The target is the flagellar protein FlgN from the PVC group of bacteria, possibly just one domain of it: MNTAEFLSSLAVELGDYLEVCGRAYQLVQEENRYLNSSSPRDAYSKSEERKELLERVSGAMVRIKAHKALWAKIPAGERVKHMNISQLIKQNMDLIMKTVMLDRENEKLMLKHGMVPPDRLPSSAQNNPGAVAGMYQRNQPGG

The starting binder is a nanobody: QVQLQESGGGLVQPGGSLRLSCAASGTIISEAVMGWYRQAPGKERELVASIGFSGSTYYAESVEGRFTISRDNVKNTLYLQMNSLKPEDTAMYYCRDFSRTSWGQGTQVTVSS

The predicted pose of the binder on its target:
């Protein structure tokens, strides 16, 4: 697969991940609303959907990490021609970061209510979209 | 509930311009990743442009330099400015909040001589 084919395929894949990551963020926000309500145990009402979405987000995080490694191997002169990809990566990572941070807040709220937190998304500095996005934005040639 | 209403489509000659609008309610567009998709007859739906929380913008290669995504946070409205339109831009255009599972009606853009 040549670089142009790789980047075109990557853009499609990253667009699909915006859908998955956006849905996960909305779900975690919905859980947060329940946890701050008079009926915090209603946060469990979406547990089947949560399980499916978090598996898909975890898969997306793995794939994005692999793509970042491949992206870093592309010569800088070639990367500057495709800086639109870095923006799409940043958008995905921003969604993931907000989701993970809010999910951690929900875990604290659940424990405070005597609830059992479900499995949660992986956390780490390597999933920090701000650091990744900053790198790609610095190489953006003006639009 | 999130509601997105697209408008601004129409018939235009090649080289012309249109501005699509998407009025949003039930979501704050500055706190979401928003985008525009298009679907031409017989083709798969494609992401044309998107704008993130920090104002980062993505454009498909086919529209780069001709289209501009933007938002008005006061009016809670997303825009797509389309310049130098070509016949291959003919499609139904959809405003998208990536947290939604359903698609709206869209707005038709037809570029024809």
């Amino acid at each position: 697969m040549n670089t142009a084919e790789f980047l075109s395929s990557l853009a499609v894949e990253l667009g699909d991940y915006l859908e998955v990551c956006g849905r996960a963020y909305q779900l975690v926000q919905e859980e947060n609303r329940y946890l701050n309500s008079s009926s915090p145990r209603d946060a469990y009402s979406k547990s089947e959907e949560r399980k499916e979405l978090l598996e898909r987000v975890s898969g997306a995080m793995v794939r994005i990490k692999a793509h970042k490694a491949l992206w870093a191997k592309i010569p800088a002169g070639e990367r500057v021609k495709h800086m639109n990809i870095s923006q799409l990566i940043k958008q995905n990572m921003d969604l993931i970061m907000k989701t993970v941070m809010l999910d951690r807040e929900n875990e604290k709220l659940m424990l405070k209510h005597g609830m059992v937190p479900p499995d949660r998304l992986p956390s780490s500095a390597q999933n920090n979209p701000g650091a990744v996005a900053g790198m790609y934005q610095r190489n953006q040639p003006g639009g | 509930q999130v509601q997105l209403q697209e408008s601004g489509g129409g018939l235009v000659q090649p080289g012309g311009s249109l501005r699509l609008s998407c009025a949003a309610s039930g979501t704050i567009i500055s706190e979401a990743v928003m985008g525009w998709y298009r679907q031409a007859p017989g083709k798969e739906r494609e992401l044309v442009a998107s704008i993130g929380f920090s104002g980062s913008t993505y454009y498909a290669e086919s529209v780069e330099g001709r289209f501009t995504i933007s938002r008005d946070n006061v009016k809670n409205t997303l825009y797509l400015q389309m310049n130098s339109l070509k016949p291959e831009d003919t499609a139904m255009y959809y405003c998208r909040d990536f947290s939604r599972t359903s698609w709206g009606q869209g707005t038709q853009v037809t570029v024809s001589s």

The site is mostly helical, and residues are numbered sequentially along each chain. The nanobody's CDR3 meets target L18, E19 and R23, while its CDR2 lies along target N84 through K98. All structures and outcomes here are computed by comparing modelled interfaces, and none is measured. The working design is the best so far, initially the starting nanobody.

## G52P and Y58F

If built, would a variant with G52P and Y58F outbind the working design?

Prediction: probably not, and by a wide margin. In CDR2, G52 grazes target Q91, and Y58 packs against target N84 and L88. The variant has no reliable pose. Proline may strain the loop, but its effect can't be separated from the lost hydroxyl.

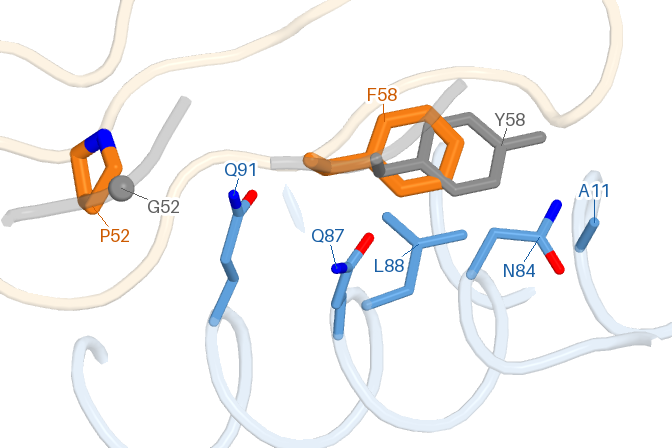
G52P and Y58F near target N84, Q87, L88 and Q91, with old side chains gray, new ones orange and target residues blue. Only one of the repeated predictions is pictured each time, with dashes for its possible hydrogen bonds; the text follows the consensus of the predictions, so the two can differ.

## E31Y

Gain, loss or no change from E31Y?

Prediction: a large loss. E31 in CDR1 only brushes target Y25, yet with tyrosine the model cannot place the binder confidently. So faint a contact doesn't explain the drop.

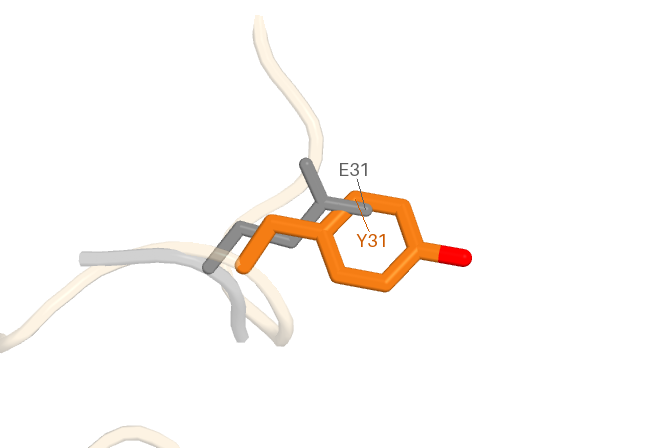
E31Y, with no target residue close enough to draw.

## S54W

What should we expect from S54W?

Prediction: much weaker binding. S54 in CDR2 skims target K90 and D94. Tryptophan rests against target D94 and M97, and binder E61 gains a hydrogen bond to target H82. Despite these contacts, the bulky ring may be awkward beside such charged residues.

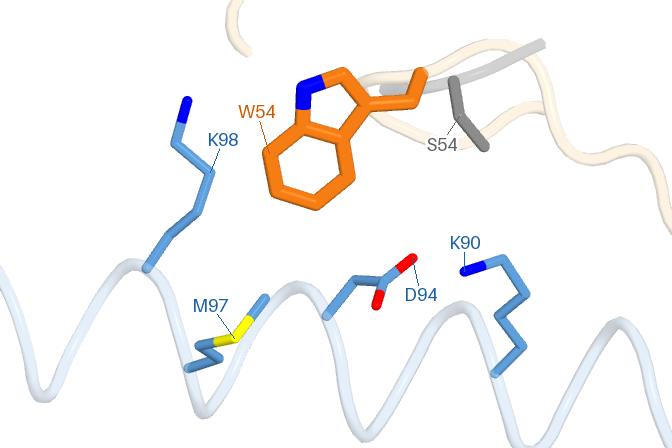
S54W with target K90, D94, M97 and K98.

## S54W and S56N

Would S54W with S56N disrupt binding?

Prediction: yes, it weakens. Here W54 hardly reaches the target. N56 keeps serine's packing on target K90 and backbone hydrogen bond to Q91, but trades the other Q91 bond for bonding to Q87. The loss is milder than with S54W alone, so asparagine may partly compensate.

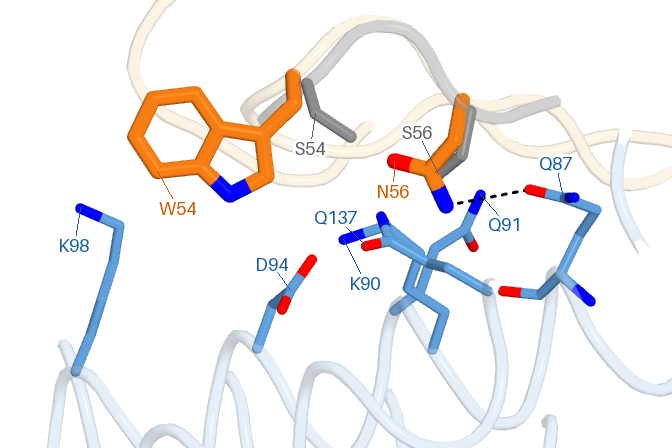
S54W and S56N with target Q87, K90, Q91 and D94.

## F53Y and F98W

Is the variant with F53Y and F98W a stronger binder?

Prediction: no, far weaker. F53 in CDR2 lies against target D94, L95 and K98, and F98 in CDR3 against L18 and E19. With both enlarged, no dependable pose emerges. Either spot might lack room.

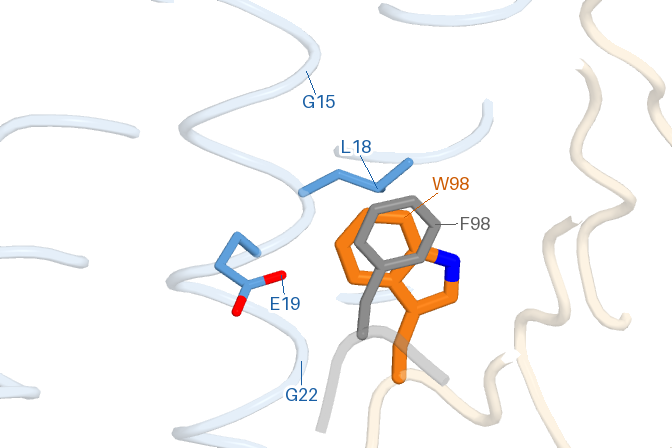
F98W with target G15, L18, E19 and G22.

## F53I

Does F53I improve on the working design?

Prediction: no, they are roughly equal. Isoleucine loses target L95 but keeps D94 and K98. Backbone hydrogen bonds appear from I53 to target D94 and from binder E31 to target K98, perhaps offsetting the loss. F53 stays.

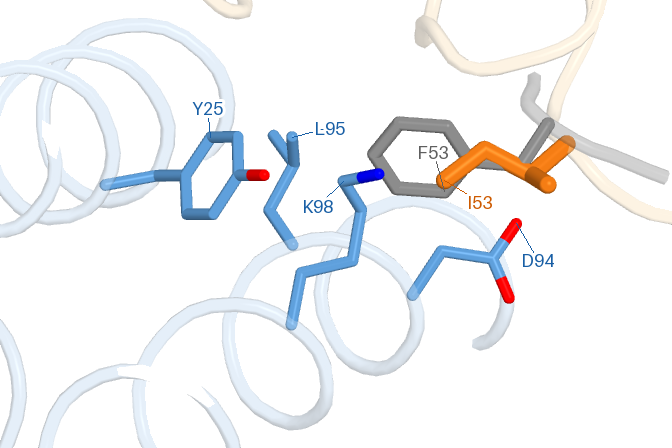
F53I with target Y25, D94, L95 and K98.

## A32V and F53I

Would pairing A32V with F53I beat the working design?

Prediction: probably not; it falls short. I53 now touches target L95 and K98 but not D94. Neither residue at CDR1 position 32 makes lasting contact. Since F53I alone is neutral, valine is the likely cost, perhaps by shifting the loops.

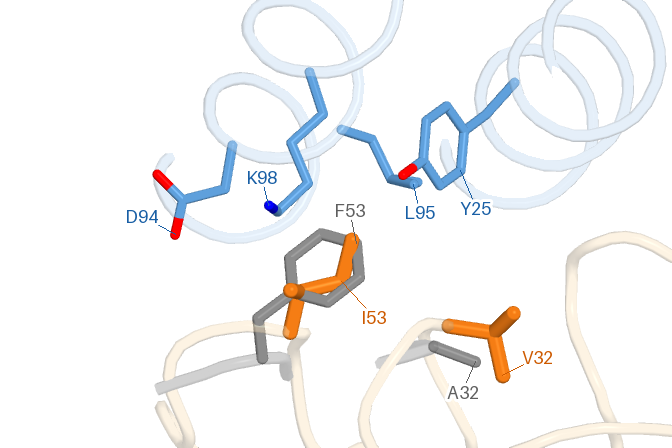
A32V and F53I with target Y25, D94, L95 and K98.

## A32V and T101P

Do A32V and T101P bring a gain, a loss or no change?

Prediction: a loss. Position 32 again stays clear of the target, and proline gives up the contact T101 makes from CDR3 to target R23. Either substitution could be responsible.

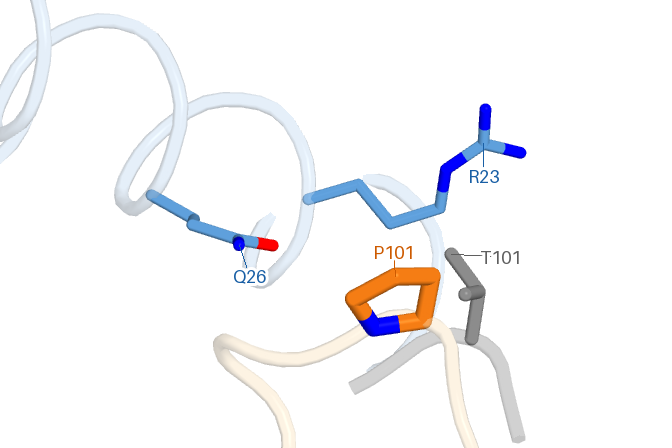
T101P with target R23 and Q26.

## V33I and Y58R

What would V33I with Y58R do?

Prediction: expect much weaker binding. V33 in CDR1 sits against target Q91 and L95, and Y58 against N84 and L88. The variant yields no trustworthy pose. Isoleucine could crowd its spot, or arginine's charge could be unwelcome beside leucine.

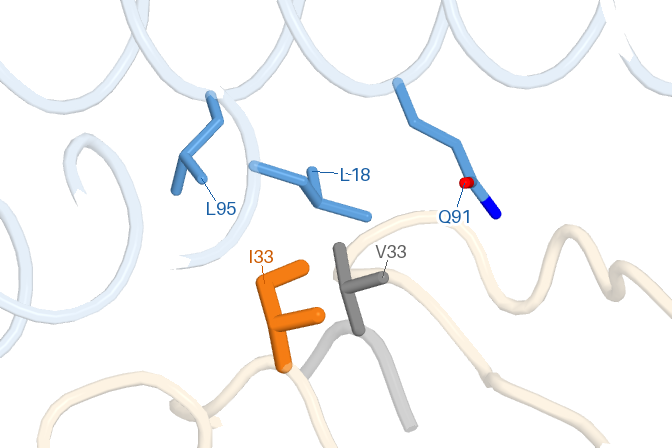
V33I with target L18, Q91 and L95.

## S56D

Would S56D disturb binding?

Prediction: no, it strengthens it. Aspartate preserves serine's packing against target K90 and its hydrogen bonding to Q91. Its negative charge comes close to target D94, normally unfavorable, but attraction to K90 may outweigh that, although no salt bridge appears. S56D joins the working design.

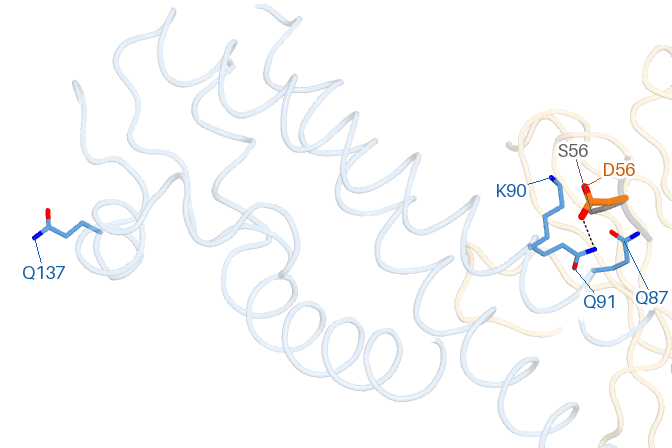
S56D with target Q87, K90 and Q91.

## Y58M and R100H

Does the variant with Y58M and R100H bind more strongly?

Prediction: yes, stronger. Methionine keeps target N84 and L88 and adds Q87, perhaps because a flexible chain follows the helix more closely. H100 in CDR3 touches target Q26, as arginine does. Binder E61 gains packing and a hydrogen bond with target H82, while binder Y59 loses its backbone bond to N84. Both substitutions carry forward, their separate effects unknown.

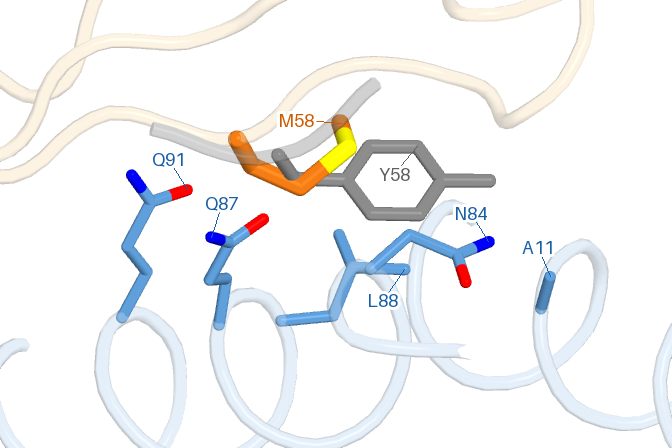
Y58M with target N84, Q87, L88 and Q91.

## F53N

Is F53N an improvement?

Prediction: no, a step backward. In the working design, F53 spans target Y25, D94, L95 and K98, while asparagine retains only K98. Given that isoleucine is tolerated earlier, this patch seems to need nonpolar bulk, though not necessarily a ring.

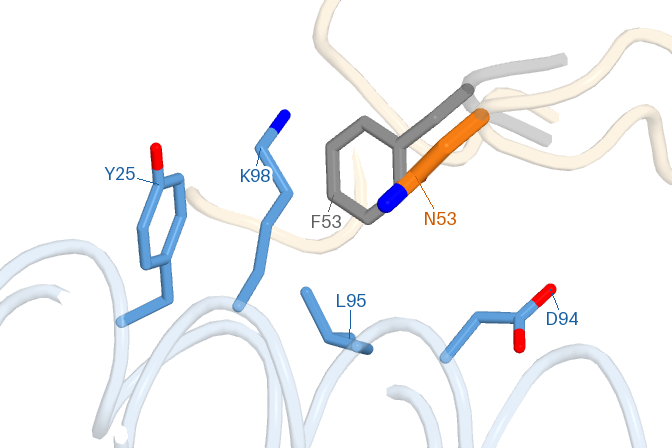
F53N with target Y25, D94, L95 and K98.

## I51V

Would an I51V variant outdo the working design?

Prediction: probably not; they come out even. Both side chains at this CDR2 position scarcely meet target Q91, so a missing methyl group plausibly matters little. Binder S54 gains a hydrogen bond to target K90 without clear benefit. I51 stays.

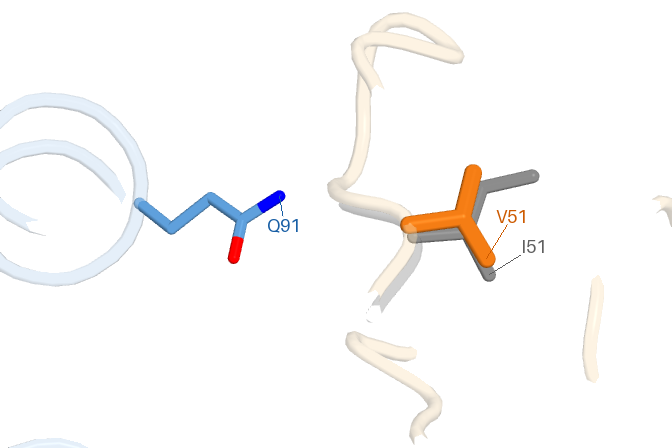
I51V with target Q91.

## T57H and F98N

Gain, loss or no change from T57H with F98N?

Prediction: a loss. CDR2 position 57 only grazes target Q87 and Q91 either way. N98 gives up phenylalanine's packing on L18 and E19 for glancing contacts, though binder R96 gains packing on E19. The missing ring is the likelier cause, but it isn't tested alone.

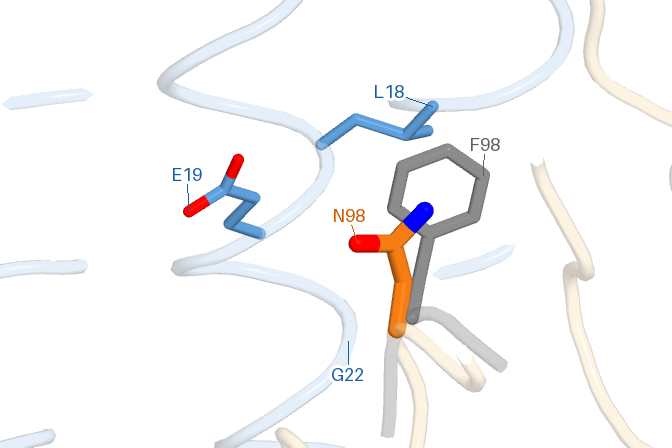
F98N with target L18, E19 and G22.

## S99G

What should happen with S99G?

Prediction: stronger binding, probably. S99 in CDR3 just brushes target G22 and Q26, whereas glycine makes a backbone hydrogen bond to E19. Binder D97 and the F98 backbone gain hydrogen bonds to target Q26, and V33 gains packing on Q91, while E61 loses its packing on H82. Removing the side chain may let the loop settle against the helix. S99G is kept.

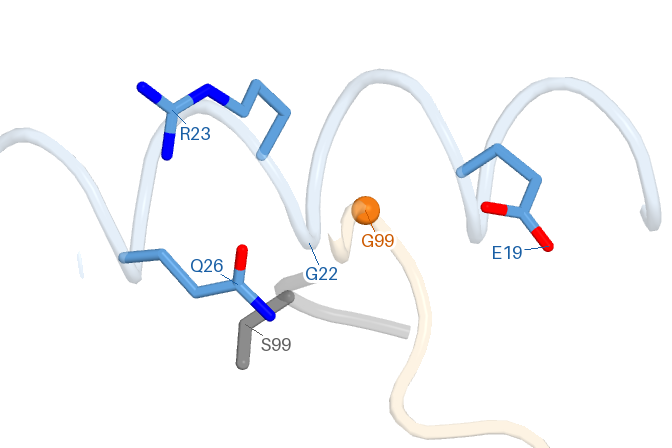
S99G with target E19, G22, R23 and Q26.

## Y59R

Would Y59R upset binding?

Prediction: no, it looks undisturbed. Y59 in CDR2 now hardly touches target N84, and arginine only skims N84 and Q87. The side chain seems peripheral, and Y59 stays.

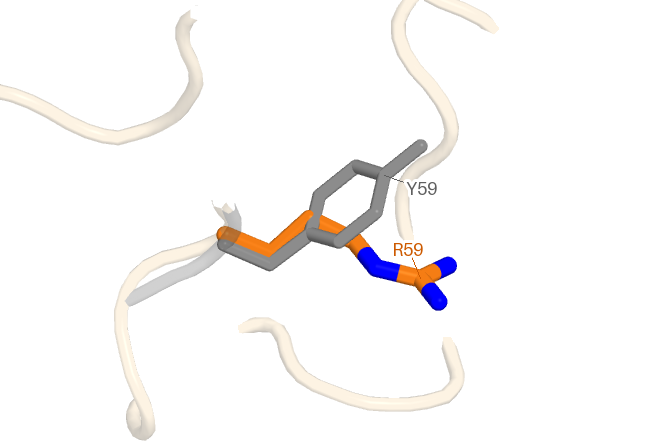
Y59R, with no target residue near enough to draw.

## D56T and M58Y

Is the variant with D56T and M58Y a stronger binder?

Prediction: no, weaker. Threonine keeps target K90 and the backbone bond to Q91, but loses aspartate's charge and its other Q91 bond. Tyrosine drops the Q87 contact. Backbone bonds return from binder S50 to Q91 and Y59 to N84, apparently without compensating. Either substitution may contribute.

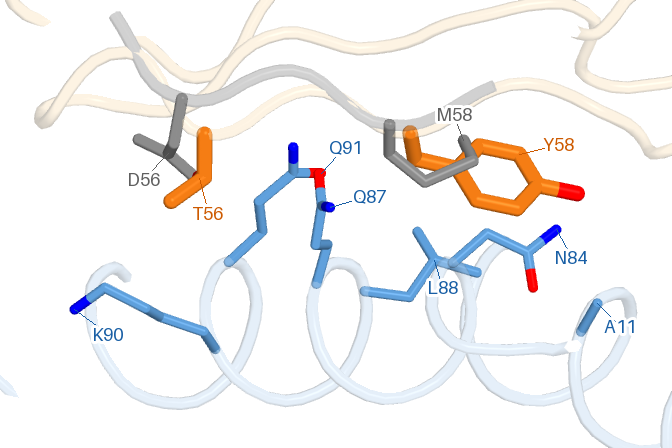
D56T and M58Y with target N84, Q87, L88, K90 and Q91.

## What this target wants

The best design carries S56D, Y58M, S99G and R100H. It has a confidently modelled interface and is predicted to bind far better than the start: QVQLQESGGGLVQPGGSLRLSCAASGTIISEAVMGWYRQAPGKERELVASIGFSGDTMYAESVEGRFTISRDNVKNTLYLQMNSLKPEDTAMYYCRDFGHTSWGQGTQVTVSS

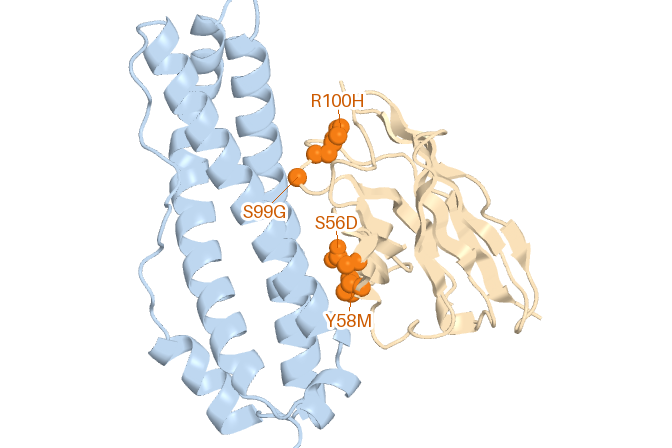
The final complex, with the target pale blue, the binder pale orange and the changed side chains as orange spheres.

The predictions favor nonpolar packing at several binder positions: V33 against target Q91 and L95, F53 against Y25, D94, L95 and K98, M58 against N84, Q87 and L88, and F98 against L18 and E19. Isoleucine can stand in at 53, and the support for methionine at 58 comes only from paired substitutions.

Polar contacts center on three target residues. E19 takes a salt bridge from binder R96 and hydrogen bonds from Y37 and the G99 backbone. Q91 bonds to binder S50 and D56, and Q26 to D97 and the F98 backbone. The clearest single gains are aspartate at 56 and glycine at 99.

The predictions argue against tyrosine at 31, tryptophan at 54, asparagine at 53 and probably valine at 32. The proline variants and those altering V33 or F98 also fare poorly, though always with a second substitution present. Added contacts alone don't guarantee a better prediction.